# Fitting a nanobody to a Rieske domain

The binder covers a patch of strands and loops on a Rieske domain-containing protein from Gammaproteobacteria, a surface that mixes hydrophobic, polar and charged side chains.

Target sequence: MSDQRIVFSEDLQDGELRAIEHEGLHLLISRVAGQYFVTDNLCSHGRVLLSKGKLRGQHIICPLHGARFDVTTGQCLSGPTQQPLKTYPTERSTGELTILLEADESL

Starting nanobody: QVQLVESGGGLVQAGGSLRLSCAASGNTFSNYIMGWYRQTPGSQRELVATILMSKYAPAGNTNYVDSVKGRFTISGDNAKNTVYLQMSSLKPEDTAVYYCNLYAYDMEEDEDYNYWGQGTQVTVSS

Folding the sequences together gives this model.
Amino acid sequence: MSDQRIVFSEDLQDGELRAIEHEGLHLLISRVAGQYFVTDNLCSHGRVLLSKGKLRGQHIICPLHGARFDVTTGQCLSGPTQQPLKTYPTERSTGELTILLEADESL
Amino acid sequence: QVQLVESGGGLVQAGGSLRLSCAASGNTFSNYIMGWYRQTPGSQRELVATILMSKYAPAGNTNYVDSVKGRFTISGDNAKNTVYLQMSSLKPEDTAVYYCNLYAYDMEEDEDYNYWGQGTQVTVSS
């Protein structure tokens, strides 16, 4: 049985990022307009961490080639390819953010 | 340029329901976040609920403060740039001025924009 959830304490301000690693998975937590969004932290265009780049509004800009991704949707907005970032649903409760690692449950 | 027009507030007895609406006229952003905040005198404005809005995909990615989960539902009509807050099982502590918010980022100007409505009073009597 694998752990399908990660809990993170809500301690970011708007415009801030946090990188976390969980069992080989590299995740980027971003706070935009009071909301948290979670994506892969590895740039889809190379072996670089997005958390080392800059968050501008809701766009994370990869430091390697300047690829730009929308952290709220994972959409690739510019760069060598159009491969998106995986996004992860979250739940907020009692000052904590829970990240759902298998977000393939119904919608 | 963007103007937020709120409606639906009022006086209601505890256990009752209200539906707030907020229309964003003049909105040109393709992807944006709308939400509801509330404020009581002497306190900071508190997040209630948010929803991700898009001209190209259904509205989704909702978020709620713990105190309203299971009682309030945020929804959006992307075609009308309108967000709704269905408030059920209302409690006296829900009494506040409710403000609609629209957040957007303009990549070309590299600017964040926050737009606020005028606020609508919700009063829940016991």
């Amino acid at each position: 049985m694998s752990d399908q959830r990660i809990v993170f304490s809500e301690d970011l301000q708007d415009g801030e990022l946090r990188a976390i690693e969980h069992e080989g998975l590299h995740l980027l937590i971003s706070r935009v307009a009071g909301q948290y969004f979670v994506t892969d932290n590895l740039c889809s265009h190379g072996r670089v961490l997005l958390s080392k780049g800059k968050l501008r509004g809701q766009h994370i800009i990869c430091p390697l080639h300047g690829a730009r991704f929308d952290v709220t949707t994972g959409q690739c907005l510019s760069g060598p390819t159009q491969q998106p970032l995986k996004t992860y649903p979250t739940e907020r409760s009692t000052g904590e953010l829970t990240i759902l690692l298998e977000a393939d449950e119904s919608l | 340029q963007v103007q937020l027009v709120e409606s639906g507030g009022g006086l209601v007895q505890a256990g009752g329901s209200l539906r707030l609406s907020c229309a964003a006229s003049g909105n040109t952003f393709s992807n944006y976040i709308m939400g509801w905040y509330r404020q009581t005198p002497g306190s900071q404005r508190e997040l209630v609920a948010t929803i991700l809005m898009s001209k190209y995909a259904p509205a989704g990615n909702t978020n709620y403060v713990d105190s309203v989960k299971g009682r309030f539902t945020i929804s959006g009509d992307n075609a009308k740039n309108t967000v709704y807050l269905q408030m059920s099982s209302l409690k006296p502590e829900d009494t506040a001025v409710y403000y609609c918010n629209l957040y957007a980022y303009d990549m070309e100007e590299d600017e964040d924009y926050n737009y606020w409505g005028q606020g609508t009073q919700v009063t829940v009597s016991s």

Every structure and outcome here comes from computation rather than measurement. Residues are numbered sequentially along each chain, not by an antibody scheme. Each trial mutates the parent, the best design so far.

## Trial 1

Does L52W in CDR2 compromise recognition of the target?

Result: Yes, predicted recognition is severely compromised. Binder Leu52 rests against target Thr72, whereas the tryptophan variant has no reliable pose. The double ring may be too bulky for this spot.

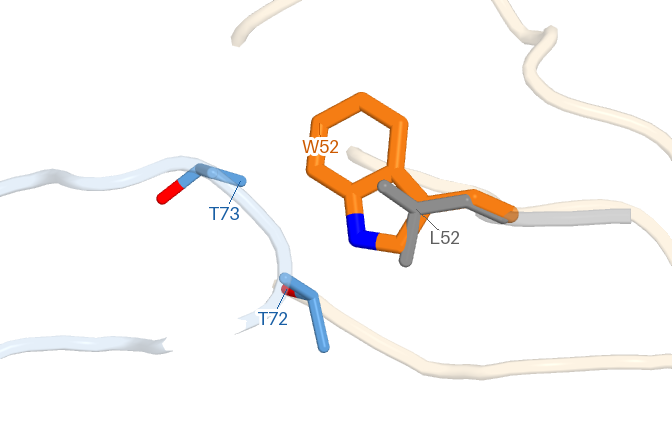
L52W overlaid on the parent's pose near target Thr72 and Thr73, with the old side chain gray, the new one orange and target residues blue. The close-ups each come from a single predicted structure, whose polar contacts are dashed; only those that persist from model to model count as bonds in the text.

## Trial 2

Does D110Y in CDR3 weaken or strengthen association with the target?

Result: It greatly weakens the modelled association. Binder Asp110 forms a salt bridge with target Arg56. Neutral tyrosine cannot supply that charge pairing, and the variant cannot be placed with confidence.

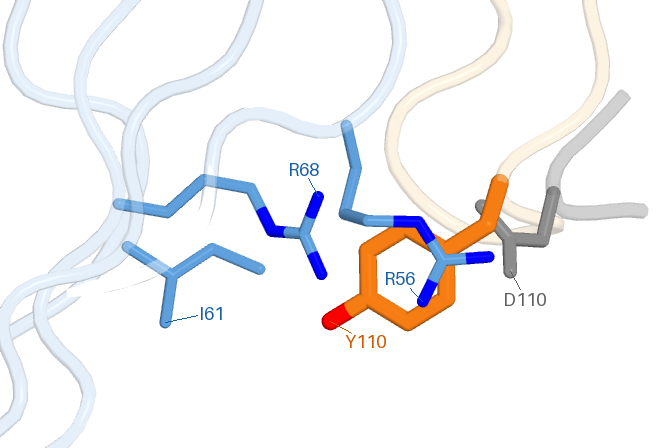
D110Y overlaid near target Arg56, Ile61 and Arg68.

## Trial 3

Imagine the parent with only I33Q, in CDR1. How would its affinity compare?

Result: Predicted affinity is much lower. Binder Ile33 lies against target Ala33 and Phe37, while glutamine yields no convincing complex. A polar amide probably suits this hydrophobic patch poorly.

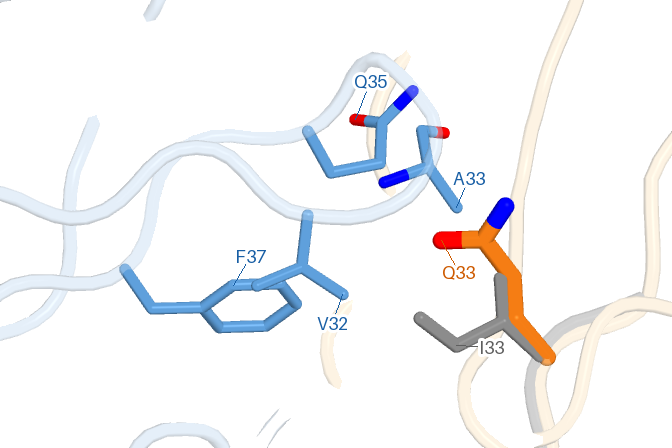
I33Q overlaid near target Val32, Ala33 and Phe37.

## Trial 4

Does the CDR3 variant Y103E lose affinity?

Result: Yes, a large loss is predicted. Binder Tyr103 covers target Val32 and Ala33; with glutamate, the pose is uncertain. Trading a broad ring for a charge is likely costly beside these nonpolar residues.

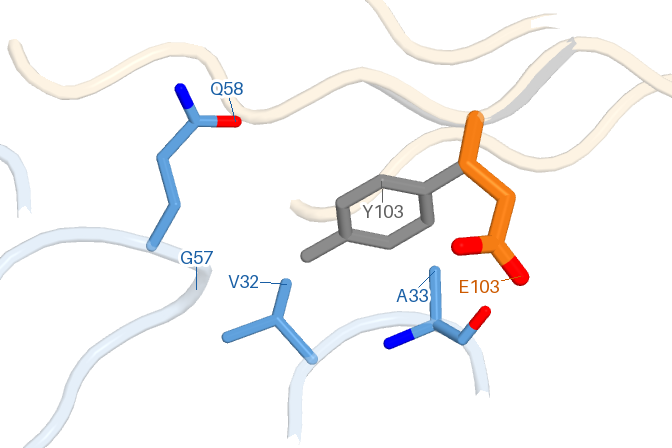
Y103E overlaid near target Val32 and Ala33.

## Trial 5

Is the interaction likely to be reinforced by L52F+D112E, in CDR2 and CDR3?

Result: No, it is predicted to be badly undermined. In the parent, Leu52 meets target Thr72 and Asp112 grazes target Gly57. Both replacements are larger and no dependable pose emerges, but neither can be blamed alone.

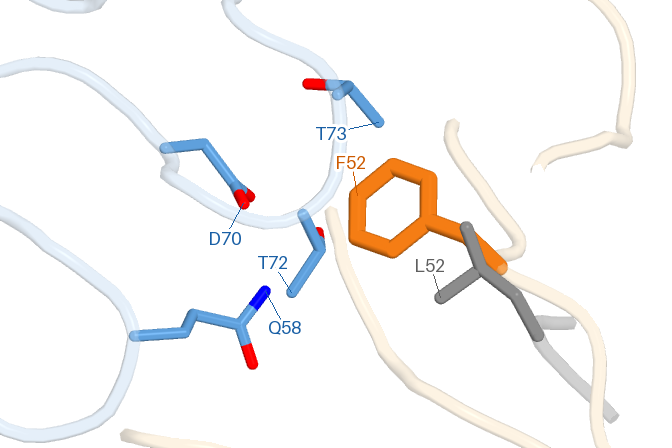
L52F near target Asp70, Thr72 and Thr73.

## Trial 6

Does M107L in CDR3 compromise recognition?

Result: Yes, computed recognition suffers. Binder Met107 lies against target His59 and Arg68, and the leucine variant lacks a trustworthy pose. Branched leucine may fit less readily than flexible methionine in this version of the loop.

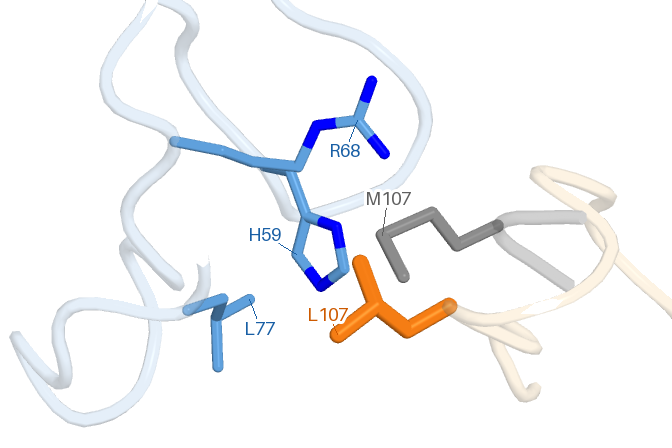
M107L near target His59, Arg68 and Leu77.

## Trial 7

Does I33K+Y103L weaken or strengthen the association?

Result: It sharply weakens the predicted association. Binder Ile33 and Tyr103 together cover target Val32, Ala33 and Phe37. The variant, which cannot be reliably positioned, adds a charge and removes a ring; either could be responsible.

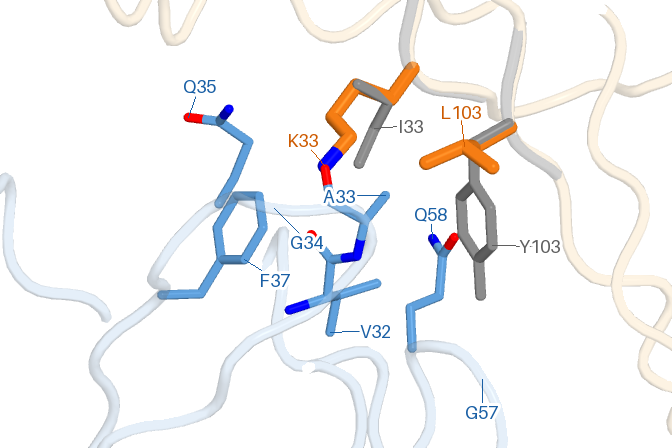
I33K+Y103L overlaid near target Val32, Ala33 and Phe37.

## Trial 8

Suppose the parent carries L52T+Y103P. How would its affinity compare?

Result: Expected affinity is far lower. No credible pose replaces the packing of Leu52 on target Thr72 and Tyr103 on target Val32 and Ala33. Both mutations reduce nonpolar surface, and proline may also distort CDR3.

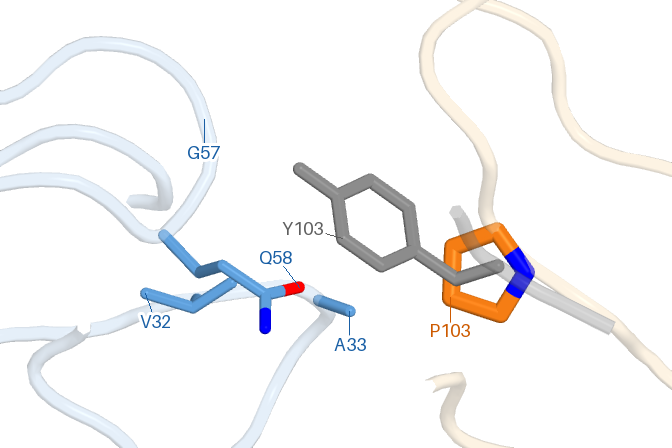
Y103P overlaid near target Val32 and Ala33.

## Trial 9

Does the CDR3 variant Y105T+M107R lose affinity?

Result: No, it gains predicted affinity and becomes the parent. Where Tyr105 leans on target Arg56, Gly57 and His59, Thr105 meets target Gln58 and His59, making hydrogen bonds with Gln58 that involve both backbones. Binder residue 107 leaves target His59 and Arg68 for Leu77, packing against it and hydrogen bonding to its backbone.

Binder Asn31 also gains hydrogen bonds to target Gln58 and Asp70, plus contact with Thr73. This trial alone cannot divide the credit.

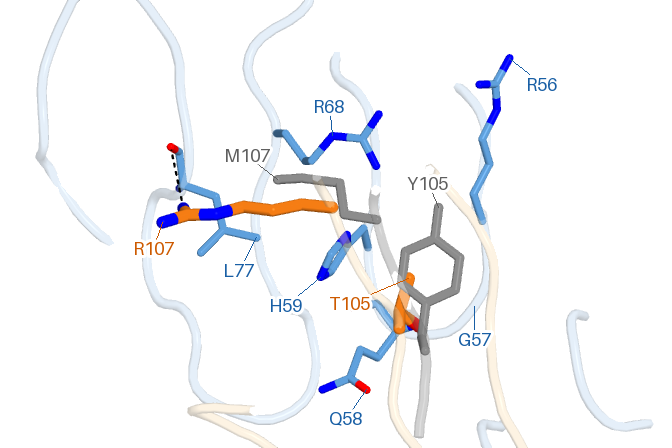
Y105T+M107R near target Gln58, His59, Arg68 and Leu77.

## Trial 10

Is I33S likely to reinforce the interaction?

Result: No, the modelled interaction is heavily undermined. Binder Ile33 now sits against target Val32 and Phe37, and serine leaves the pose unresolved. It is probably too small and polar to cover them.

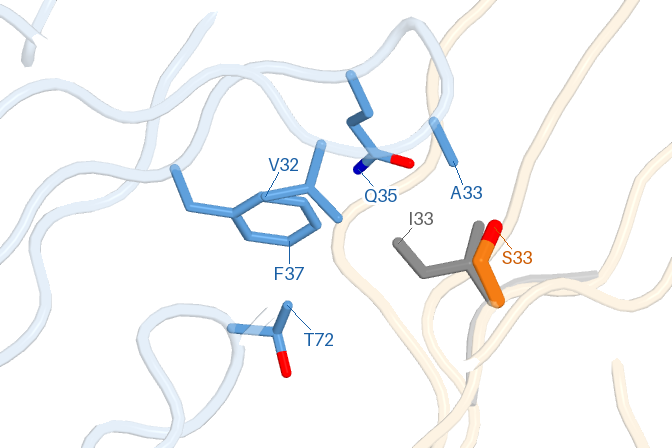
I33S overlaid near target Val32, Ala33 and Phe37.

## Trial 11

Does T105A compromise recognition?

Result: Yes, predicted recognition falls steeply. Binder Thr105 engages target Gln58 and His59, whereas alanine gives no reliable complex. Alanine can still make backbone hydrogen bonds, so lost side-chain packing is a plausible cause.

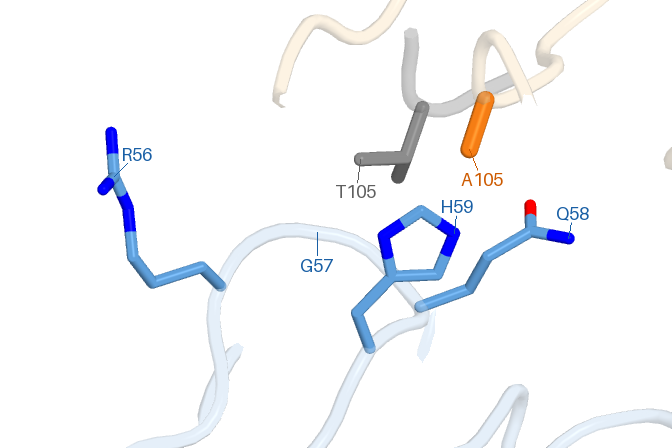
T105A near target Gln58 and His59.

## Trial 12

Does T50V+D110T, in CDR2 and CDR3, weaken or strengthen the association?

Result: It weakens the computed association. Binder Val50 touches target Gln35 but lacks threonine's hydrogen bond to it. Binder Thr110 rests on target Arg56 and His59, giving up aspartate's salt bridges to Arg56 and Arg68. Either polar loss could matter, despite a new backbone hydrogen bond from binder Arg107 to target Arg68.

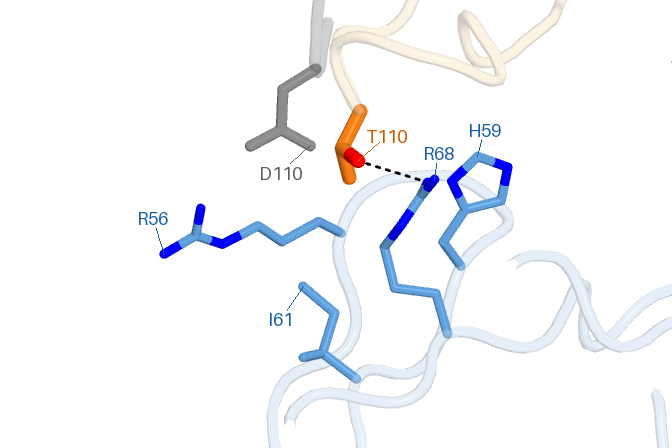
D110T near target Arg56, His59 and Arg68.

## Trial 13

Imagine the parent with just the reversion T105Y. How would its affinity compare?

Result: Predicted affinity is comparable, and Thr105 stays. Tyrosine trades the bonds with target Gln58 for packing on Arg56, Gly57 and His59. Binder Asn31 loses its new contacts, and binder Arg107 lies against the like-charged target Arg68.

This variant differs from the start only by M107R, suggesting that arginine is enough for the earlier gain.

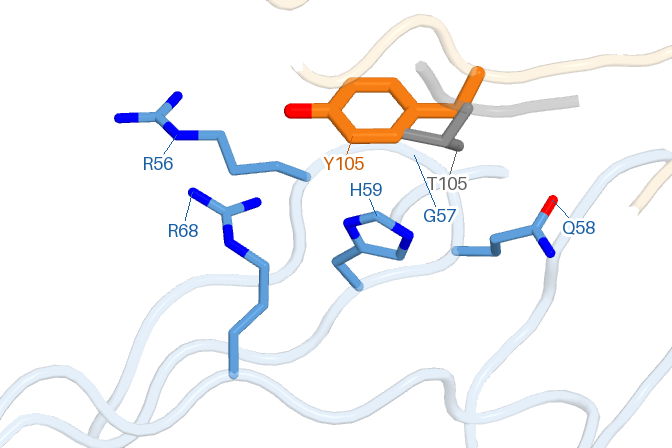
T105Y near target Arg56, Gly57, Gln58 and His59.

## Trial 14

Does the CDR2 variant P58S lose affinity?

Result: No, predicted affinity rises, and P58S is carried forward. Neither proline nor serine here makes lasting contact with the target, but binder Leu52 gains packing on target Phe37, and binder Tyr56 on target Thr73. Removing proline's backbone constraint may let the loop settle closer.

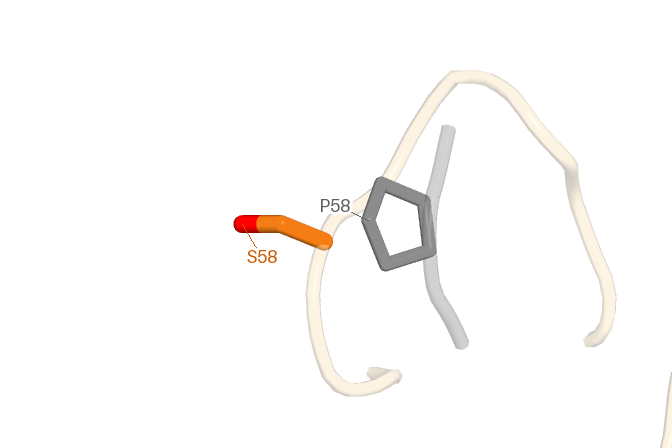
P58S, with no target residue close enough to draw.

## Trial 15

Is A57P in CDR2 likely to reinforce the interaction?

Result: No, the predicted interaction is about the same, and Ala57 stays. Alanine has no persistent partner and proline only brushes target Thr73, so little seems to depend on this side chain.

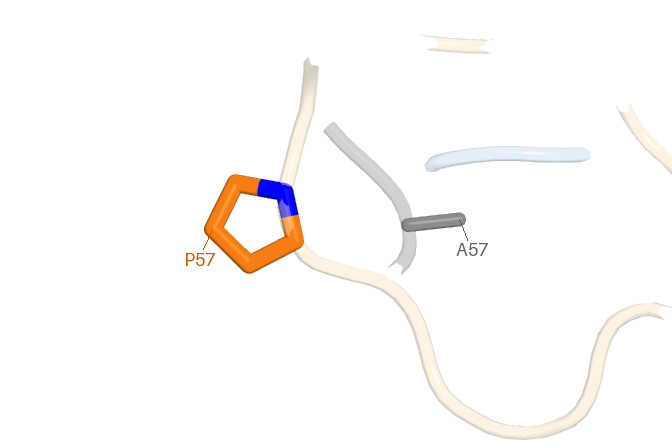
A57P, with no target residue close enough to draw.

## Trial 16

Does I33M compromise recognition?

Result: Yes, modelled recognition declines. Methionine keeps isoleucine's contacts with target Val32, Ala33 and Phe37 and adds Gln35. However, binder Leu52 loses its packing on target Phe37, binder Arg107 its packing on target Leu77, and framework Asn63 its hydrogen bond to target Gly34. The longer chain may shift how the binder sits.

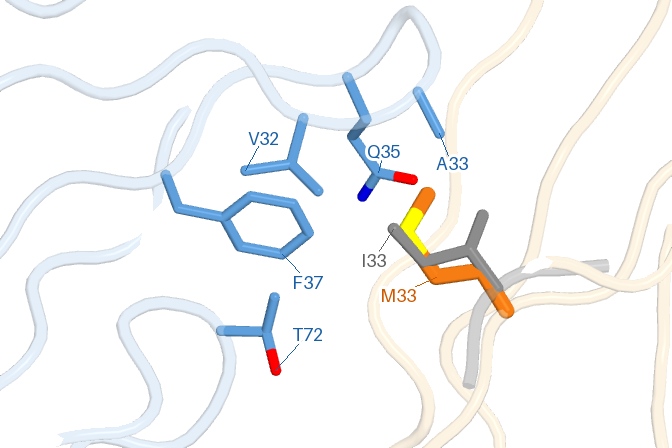
I33M near target Val32, Ala33, Gln35 and Phe37.

## Trial 17

Does N114H in CDR3 weaken or strengthen the association?

Result: It strengthens the predicted association and joins the parent. Asparagine has no consistent target contact, and histidine just skims target Ala33. The benefit may be indirect, since binder Leu52 gains contact with target Thr73, and binder Tyr103 with target Gln58.

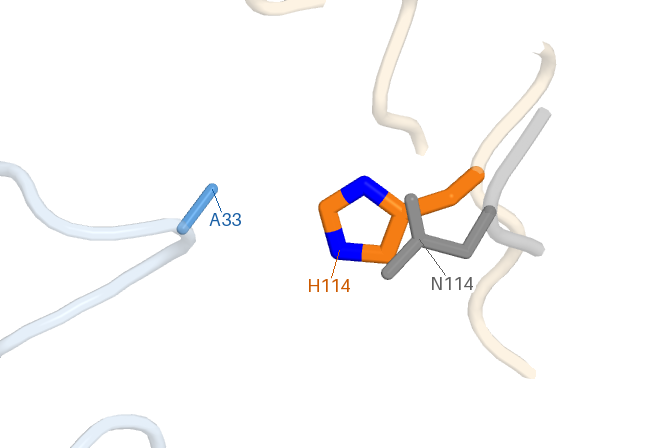
N114H near target Ala33.

## Trial 18

Picture the parent with R107W alone. How would its affinity compare?

Result: Computed affinity is lower. Tryptophan spreads over target His59, Arg68, Leu77 and Ser78 but lacks arginine's hydrogen bond to the Leu77 backbone, and binder Leu52 loses target Thr73. Accommodating the ring may disturb the fit elsewhere.

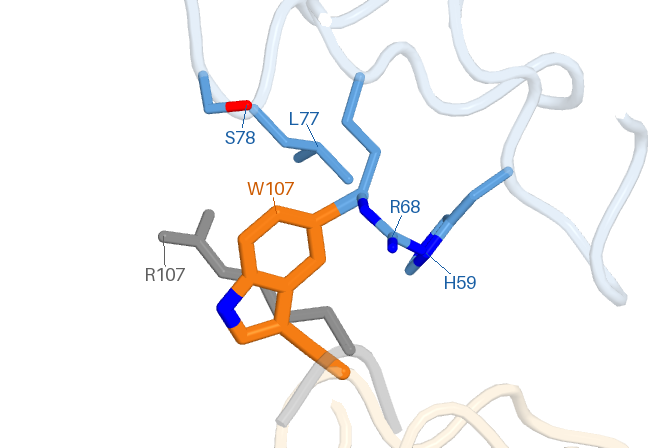
R107W near target His59, Arg68, Leu77 and Ser78.

## Trial 19

Does the R107L variant lose affinity?

Result: No, predicted affinity is preserved, and Arg107 stays. Leucine packs against target His59, Arg68 and Leu77, perhaps offsetting the lost hydrogen bond to the Leu77 backbone. Its poorer showing in trial 6 suggests that its fit depends on the rest of the binder.

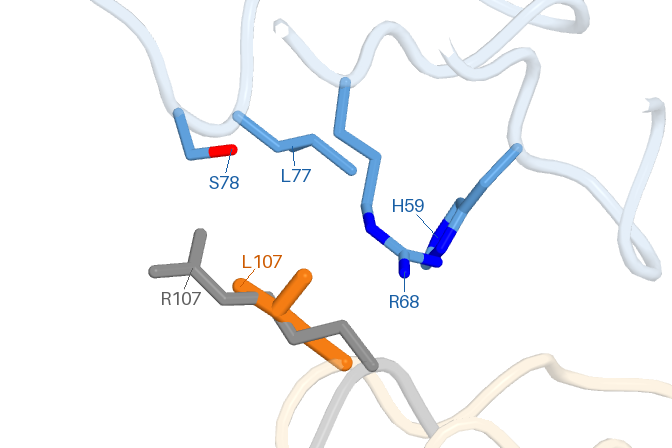
R107L near target His59, Arg68 and Leu77.

## Which design comes out best?

The design from trial 17, carrying P58S+Y105T+M107R+N114H, has a confidently modelled interface and is predicted to bind far better than the start.

Final sequence: QVQLVESGGGLVQAGGSLRLSCAASGNTFSNYIMGWYRQTPGSQRELVATILMSKYASAGNTNYVDSVKGRFTISGDNAKNTVYLQMSSLKPEDTAVYYCNLYATDREEDEDYHYWGQGTQVTVSS

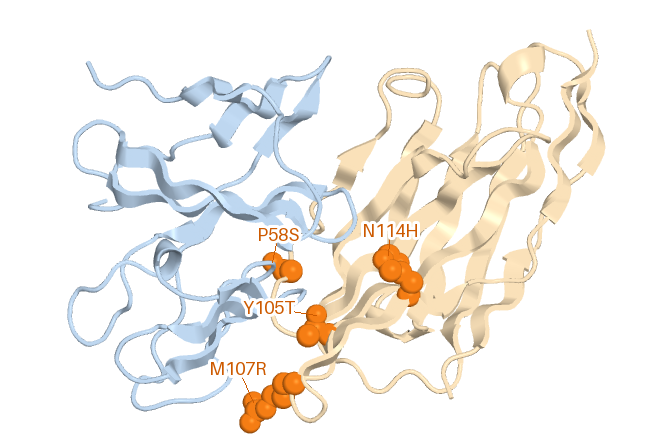
The whole final complex, with the target pale blue, the binder pale orange and side chains that differ from the start as orange spheres.

## What does this target want from a binder?

The predictions favor well-fitted hydrophobic cover for target Val32, Ala33, Phe37 and Thr72, supplied by the binder's branched Ile33 and Leu52 and aromatic Tyr103. They also favor keeping acidic Asp110 opposite target Arg56 and Arg68, and possibly Thr50's hydroxyl beside target Gln35. Binder Asn31 and framework Asn63, Asp66 and Lys69 add hydrogen bonds, though none is tested by mutation.

Binder position 105 accepts threonine or tyrosine against target His59. Position 107 favors arginine, with leucine comparable in the final setting. Binder Ser58 and His114 appear to help through other residues' packing.

The predictions argue against polar residues or methionine at binder position 33, tryptophan at 52 or 107, glutamate at 103, alanine at 105 and tyrosine at 110. Touching more of the target at one position is no guarantee of a better design when contacts elsewhere are lost.